The site on this Coat F domain-containing protein from Caldanaerobius mixes two kinds of surface: helices that set nonpolar side chains beside charged ones, and a C-terminal loop rich in aromatic and polar groups. An antibody Fv must cover the nonpolar parts while finding partners for the polar groups it buries.

Target: MTERELLVLQDQLSNEELLIKKFRSYANESSDPEIKDECNRIAQKHMNHFNMLMRHINSAAAQGQYGQGYMPQRMY

Starting Fv: VH: QVQLLQGGAGLLKPSETLSLTCAVYGGSISNGYLSWIRQPPGKGLEWIGEIRHGGNIYYNPSLESRISISVDTSKNQVFLRVRFVTAADTAVYFCSGLFYFPDEEENEEIWGQGTMVTVSS VL: DIVMTQSPLSLPVTPGEPASISCRSSQSLLGGGALVFLVWYLQKPGQAPHLLIYLNWNRASGVPGRFSGSGSGTDFTLKISRVEVEDVGVYYCMQALQTPLTFGQGTKLEIK

Predicted starting complex, target first:
């Protein structure tokens, strides 16, 4: 993985985090159960995307391409 | 579908080395994590350690001096060794892993059937 | 190590009624990406555990909608909106934020 590719992945991680926060907030503000469920479902998809991106970054760090400063949490 | 098939010896004497295998069918161990967890009879779960995507291996510090986890990618197998076993190591040993399913664009966690290991006196 | 404490340890229920299992962590499970690294497993009698909920809110594939996770910070709850007979077994919470990964003591759900 190149340094440019890492920067793109980090930018995508920021976008995914923003979307997670937004849809969790929308779900919390809604009183309609159907809208609340859909917003939570969308947030869950973005959590899965964040995990997939982090898995790629963590793989590159494990192979010595980048530092070990990226999250040691178990990615799903 | 991915399956985890466990093998290895189930009856040991104190001070022997426990050796277990976890064979992966229908998927690749390089696509996620693969973990070892144990459960003493009638008790809860204890995480032993795991190998993660990219090859990093993590151990429970309480066992780290006695354990090793290794992988043979050509055989698609993961191994657990526990040296100097005692009665306290008597447990069912599970392997579990996270595998990617492209059709669903989702990871799923699959567990092996478990291997009962008894350390006699 | 992060200590996970479950309550109750034994939970007799009547089918059709709701059930609730509590899990407390000794420190926050909030990690990167605003993710909460709390996991729930069910171990049915004679079986290996299987994943119910990951990242506190996400149901695993094939898990019925009657199961839900909630909570944040250090206090978490697994809810079953209407217990069915097939739900019997031992429920474990686990934290996946840092190694060693650690489980709660388990909650045995059984039919009255």
């Amino acid at each position: 993985m190149t340094e440019r590719e890492l920067l793109v992945l980090q930018d995508q991680l920021s976008n995914e985090e923003l979307l997670i926060k937004k849809f969790r907030s929308y779900a919390n503000e809604s009183s309609d159960p159907e809208i609340k469920d859909e917003c939570n479902r969308i947030a869950q998809k973005h959590m899965n995307h964040f995990n997939m991106l982090m898995r790629h970054i963590n793989s590159a760090a494990a192979q010595g391409q980048y530092g070990q400063g990226y999250m040691p949490q178990r990615m799903y | 579908q991915v399956q985890l098939l466990q093998g290895g010896a189930g009856l040991l004497k104190p001070s022997e080395t426990l050796s277990l295998t976890c064979a992966v069918y229908g998927g690749s161990i390089s696509n996620g994590y693969l973990s070892w967890i144990r459960q003493p009879p009638g008790k809860g779960l204890e995480w032993i350690g795991e190998i993660r995507h990219g090859g990093n291996i993590y151990y429970n510090p309480s066992l780290e001096s006695r354990i090793s986890i290794s992988v043979d990618t050509s055989k698609n197998q993961v191994f657990l060794r526990v040296r100097f076993v005692t009665a306290a190591d008597t447990a069912v040993y599970f392997c579990s892993g996270l595998f990617y399913f492209p059709d669903e664009e989702e990871n799923e966690e699959i567990w092996g059937q478990g291997t009962m290991v008894t350390v006699s006196s | 190590d992060i200590v996970m404490t479950q309550s109750p340890l034994s939970l007799p229920v009547t089918p059709g009624e709701p059930a609730s299992i509590s899990c407390r962590s000794s420190q926050s499970l909030l990690g990167g990406g605003a993710l909460v690294f709390l996991v729930w497993y069910l171990q049915k009698p004679g079986q290996a555990p299987h994943l119910l909920i990951y990242l506190n809110w996400n149901r695993a594939s094939g898990v019925p909608g009657r199961f839900s996770g909630s909570g944040s910070g250090t206090d978490f709850t697994l809810k079953i909106s209407r217990v069915e007979v097939e739900d019997v077994g031992v429920y474990y919470c686990m934290q996946a934020l840092q190694t060693p990964l650690t489980f709660g003591q388990g909650t045995k759900l059984e039919i009255k």

All structures and binding changes described here are computed, and none is measured. Numbering is sequential along each chain. Each candidate is compared with the parent, the best design up to that point.

## Candidate 1

Light A34->V is expected to weaken binding. The CDR-L1 alanine rests against target K21, whereas the valine variant has no reliable pose. A branched side chain may crowd the helix.

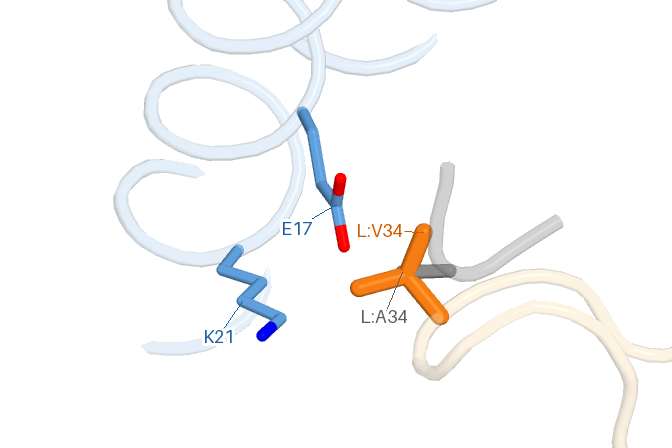
Light A34->V near target E17 and K21, with the old side chain gray, the new one orange and target residues blue. In every panel, a dashed line is a polar contact in that particular model; the text goes by what most predictions agree on, which may be fewer bonds.

## Candidate 2

Light L97->H leaves the Fv an equally good predicted binder. In CDR-L3, histidine keeps leucine's packing on target Q73 and adds a hydrogen bond to it, while heavy Y58 reaches target Y70. The new bond may only replace one to water. The parent stays.

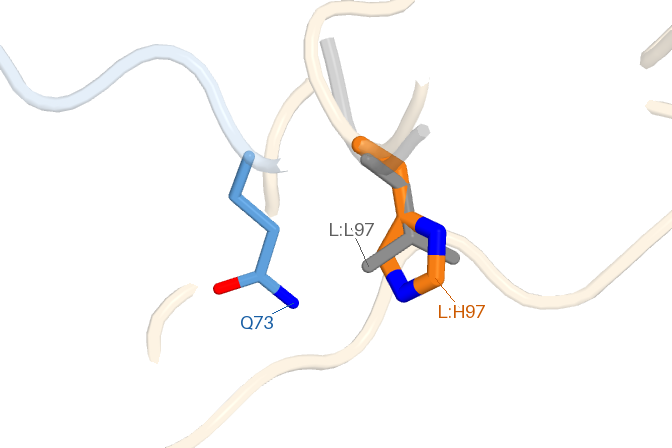
Light L97->H beside target Q73.

## Candidate 3

With light G31->Y, the Fv is predicted to bind less strongly. The CDR-L1 glycine only grazes target Q73, and the tyrosine variant cannot be placed with confidence. This loop may not readily accommodate the ring.

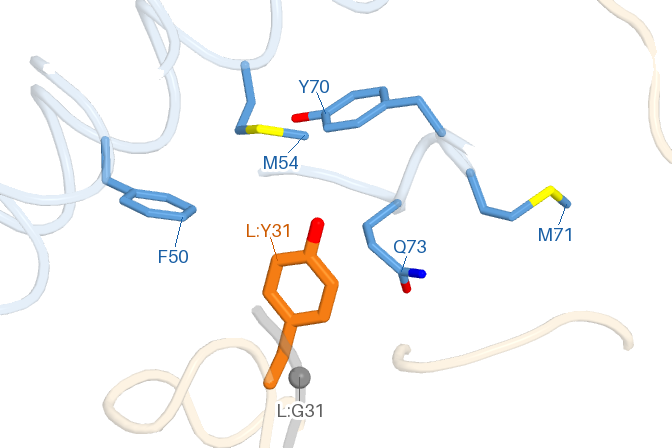
Light G31->Y with target F50, M54, Y70, M71 and Q73.

## Candidate 4

Following light G31->Y + light T99->S, the modelled complex is less stable. Light T99, in CDR-L3, has no lasting target contact, and the pose is again uncertain. Trimming it to serine does not rescue the tyrosine.

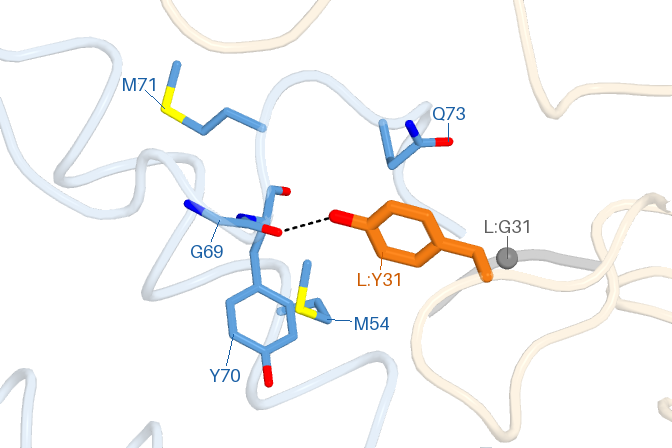
Light G31->Y with target M54, G69, Y70, M71 and Q73.

## Candidate 5

In the computed complex, the light L97->I variant binds about as favorably as the parent. Isoleucine packs on target Q73 as leucine does, and light Y54 gains a hydrogen bond to target Q44. Position 97 appears tolerant, and leucine is retained.

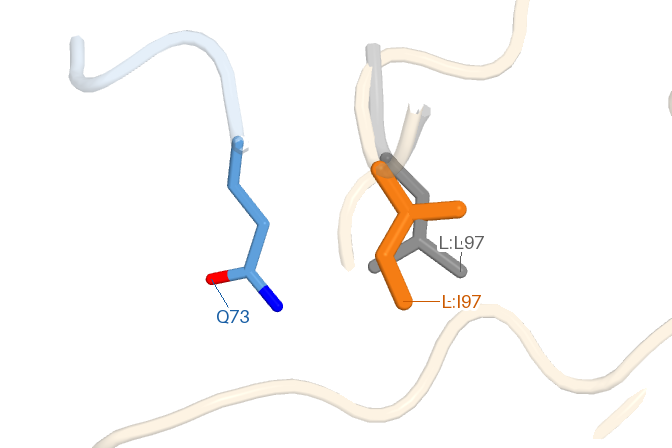
Light L97->I beside target Q73.

## Candidate 6

For light G33->S, the model expects binding to fall. This CDR-L1 glycine brushes target E17, I20 and F50, and the serine variant yields no dependable pose. The loop, as arranged in this parent, may lack room for a side chain.

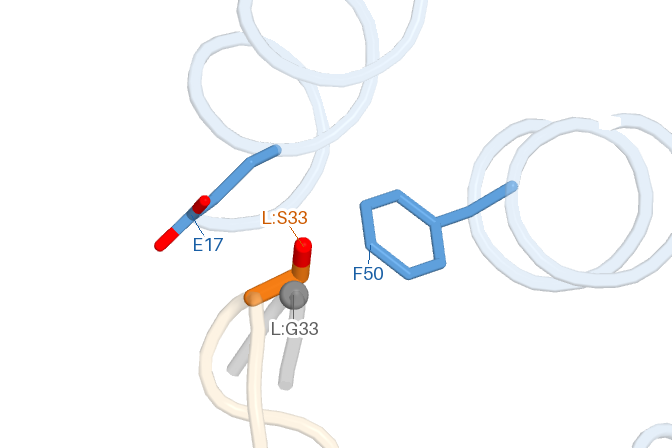
Light G33->S laid onto the parent's pose, near target E17 and F50.

## Candidate 7

Light V39->T is expected to weaken binding. Valine, in CDR-L1, packs on target Y76, while the threonine variant's placement is unclear. The two are similar in shape, so the likely cost is a hydroxyl where the ring prefers a methyl.

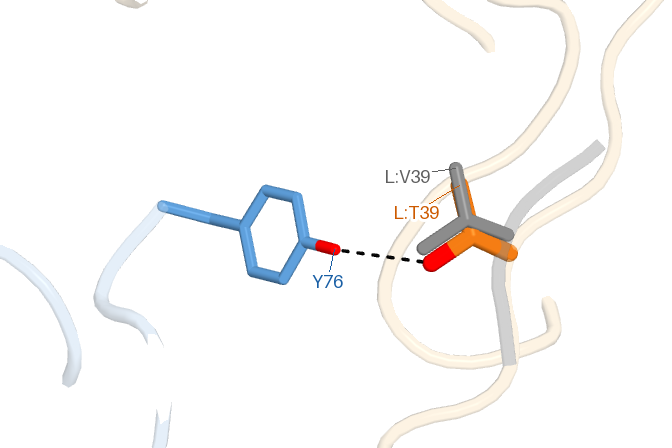
Light V39->T beside target Y76.

## Candidate 8

Heavy R52->G leaves a much weaker predicted binder. The CDR-H2 arginine hydrogen-bonds to the backbone of target P72 and packs on target R74. With glycine, no trustworthy pose emerges. This parent may need those contacts, or glycine may loosen the loop.

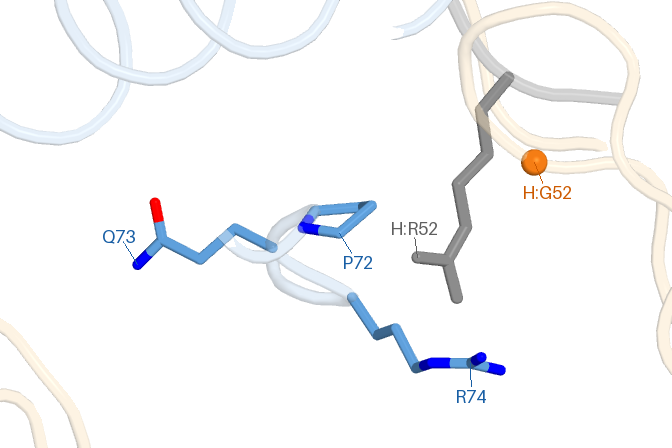
Heavy R52->G with target P72, Q73 and R74.

## Candidate 9

With heavy Y33->R, the Fv is predicted to bind far less strongly. The CDR-H1 tyrosine both packs on and hydrogen-bonds to target R74, and the variant has no convincing pose. Arginine probably hurts by removing the ring and placing like charges together.

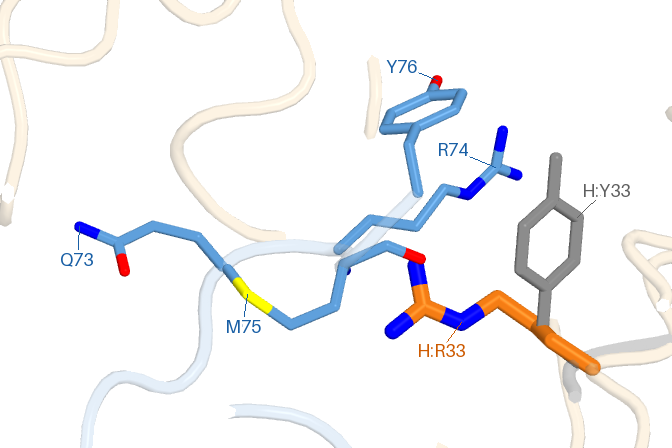
Heavy Y33->R laid onto the parent's pose, with target Q73, R74, M75 and Y76.

## Candidate 10

Following light G31->Y + light F37->Y, the modelled complex is more stable, and this design becomes the parent. Light Y31 packs on target F50, M54, Y70, M71 and P72 and hydrogen-bonds to the Y70 backbone, bridging helix and loop. Light 37, also in CDR-L1, trades packing on target Q73 and M75 for packing on P72 and a hydrogen bond to N51.

Light A34 gains contact with target E17 and I20, and light L35 with I20. At target R74, heavy Y33 loses its hydrogen bond and heavy R52 its packing. Since light G31->Y alone is unfavorable, the hydroxyl of light Y37 may secure an arrangement in which the other ring fits. Light F37->Y is not tested alone, so the gain belongs to the pair.

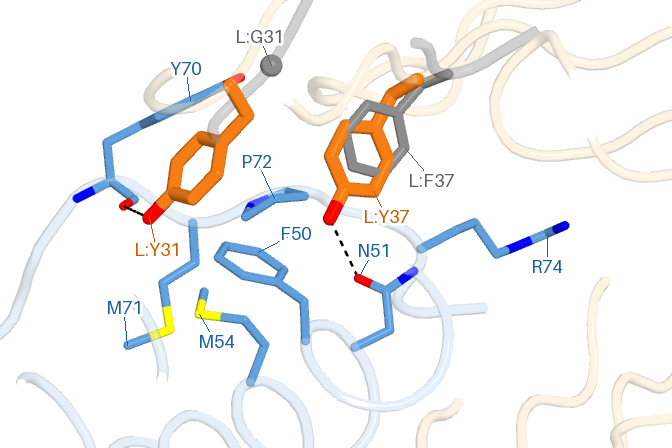
Light G31->Y + light F37->Y with target F50, N51, M54, Y70, M71, P72 and R74.

## Candidate 11

In the computed complex, the heavy R52->A variant binds more favorably than the parent and replaces it. The arginine, by now hydrogen-bonded to target N58, gives way to an alanine that just reaches target Q73. Heavy Y33 gains a hydrogen bond to the Q73 backbone, heavy E105 packs on target M52, and light Y37 on target Y76.

Removing a bulky cation near target R74 may let the target loop settle. The contrast with glycine could reflect either alanine's stiffer backbone or the changed parent.

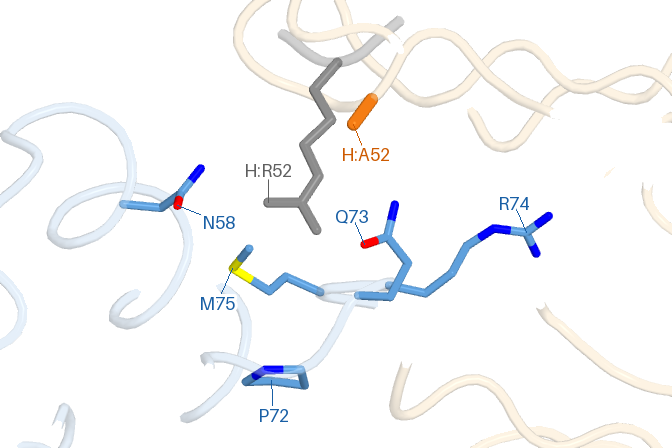
Heavy R52->A with target N58, P72, Q73, R74 and M75.

## Candidate 12

For heavy Y58->N + light L101->Y, the model expects binding to fall sharply. In CDR-H2, asparagine replaces packing on target Q73 with a hydrogen bond. Light Y101 keeps leucine's packing on target R74 and bonds to its backbone, but leaves Q73. Heavy E50 loses its salt bridge to R74 and its bond to Q73, and heavy Y33 its bond to the target M75 backbone. These losses plausibly outweigh new CDR-H3 packing, though neither mutation can be blamed individually.

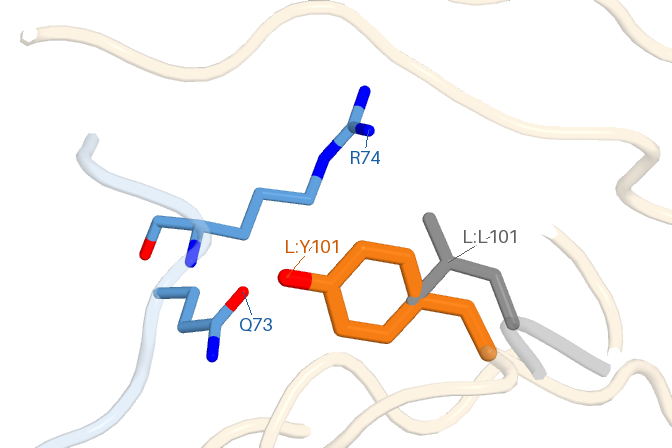
Light L101->Y beside target Q73 and R74.

## Candidate 13

Heavy L98->T is expected to weaken binding greatly. The CDR-H3 leucine packs on target Y76, whereas the shorter, more polar threonine holds no steady contact. New packing of heavy Y33 on target M75 apparently cannot make up for the lost cover on the ring.

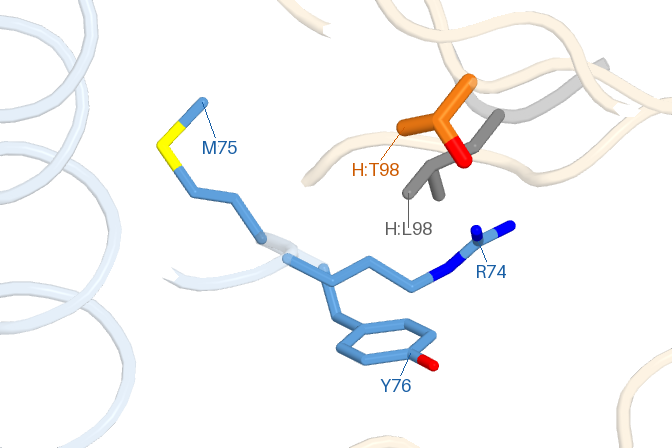
Heavy L98->T with target R74, M75 and Y76.

## Candidate 14

Heavy E109->A leaves a far weaker predicted binder. The CDR-H3 glutamate lies at the fringe of target R74 and Y76, and alanine packs on Y76. Despite further new contacts, heavy Y33 and Y100 lose hydrogen bonds to the target M75 backbone, and heavy E50 loses its bond to target Q73. The glutamate may organize this network or help offset the charge of R74.

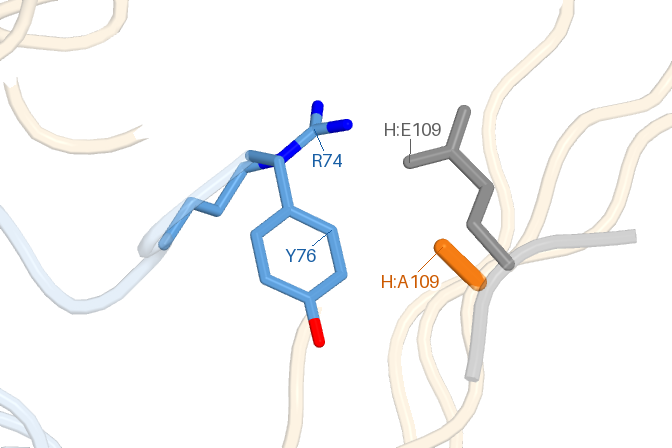
Heavy E109->A beside target R74 and Y76.

## Candidate 15

With light L35->P + light Y54->Q, the Fv is predicted to bind about as strongly, so the parent stays. Proline keeps contact with target M47 and F50 and swaps I20 for E17. Glutamine, in the framework, still packs on target Y76 but drops the hydrogen bond to target N48. Light W57 gains packing on target A43 and Q44, while light Y37, light V39 and heavy H53 lose contacts with target N51, Y76 and R55, respectively. Gains and losses seem to cancel.

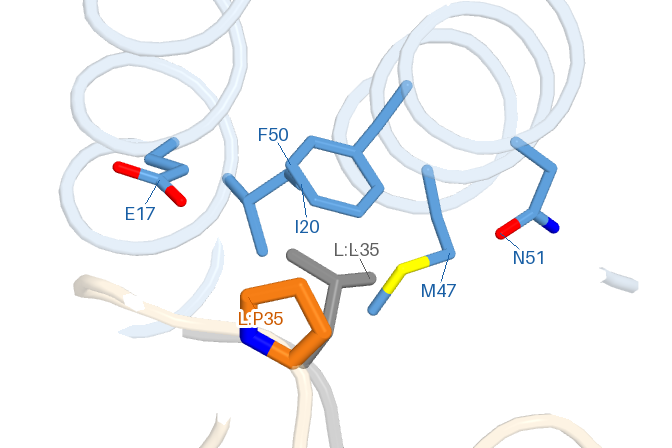
Light L35->P with target E17, I20, M47, F50 and N51.

## Candidate 16

Following light G33->S, the modelled complex is more stable, and the mutation is kept. In this parent, the glycine backbone already hydrogen-bonds to target E17. Serine preserves that bond and adds side-chain bonds to target E17 and K21, as suits a hydroxyl that can both donate and accept. Light Y54 gains a bond to target Q44 as light W57 loses one, and heavy E105 leaves target M52. The reversal from candidate 6 suggests that the intervening mutations position CDR-L1 to use the hydroxyl.

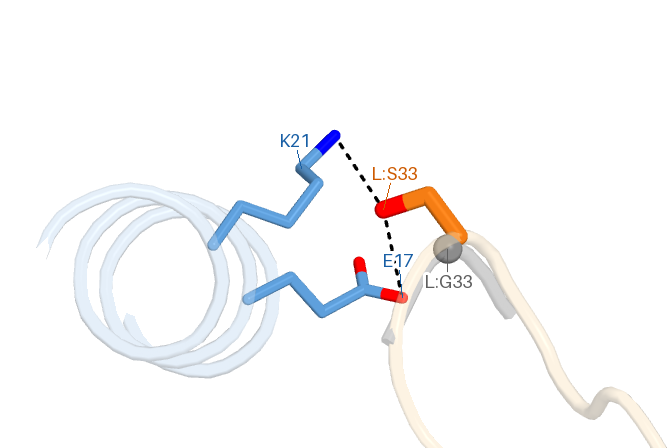
Light G33->S beside target E17 and K21.

## The final design

The best design carries light G31->Y + light G33->S + light F37->Y + heavy R52->A. It has a confidently modelled interface and is predicted to bind far better than the starting Fv.

Final Fv: VH: QVQLLQGGAGLLKPSETLSLTCAVYGGSISNGYLSWIRQPPGKGLEWIGEIAHGGNIYYNPSLESRISISVDTSKNQVFLRVRFVTAADTAVYFCSGLFYFPDEEENEEIWGQGTMVTVSS VL: DIVMTQSPLSLPVTPGEPASISCRSSQSLLYGSALVYLVWYLQKPGQAPHLLIYLNWNRASGVPGRFSGSGSGTDFTLKISRVEVEDVGVYYCMQALQTPLTFGQGTKLEIK

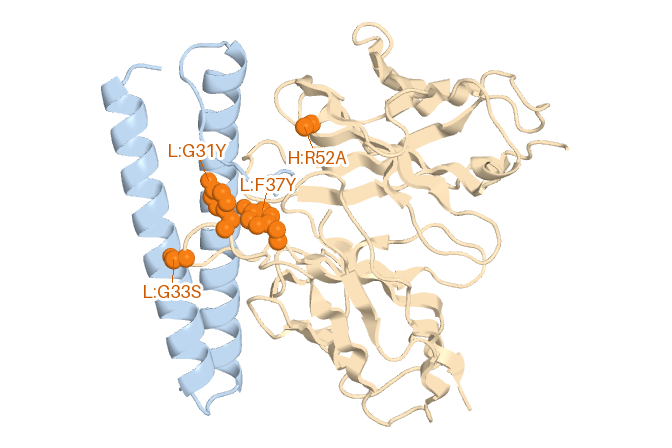
The whole final complex, with the target pale blue, the binder pale orange and side chains that differ from the start as orange spheres.

## What the target wants

The predictions favor a close grip on the target loop from Q73 to Y76. Target R74 is held by an acid at heavy 50, a hydroxyl at heavy 35 and a ring at heavy 33. Target Y76 wants nonpolar neighbors at heavy 98 and light 39. Heavy E109 is worth keeping despite its marginal contact.

Along the helices, the predictions favor tyrosines at light 31 and 37 together, covering the patch around target F50 and M54 and bonding to N51. Light 34 is better left small. With the tyrosine pair in place, alanine suits heavy 52, and with that change too, serine at light 33 suits target E17 and K21. Light 97 accepts several side chains without gain.

The predictions disfavor a cation at heavy 33, threonine in place of the aliphatic residues beside target Y76, and new hydrogen bonds that come at the expense of the salt bridge to target R74. Context also matters, since a mutation disfavored in one parent can be favored in another.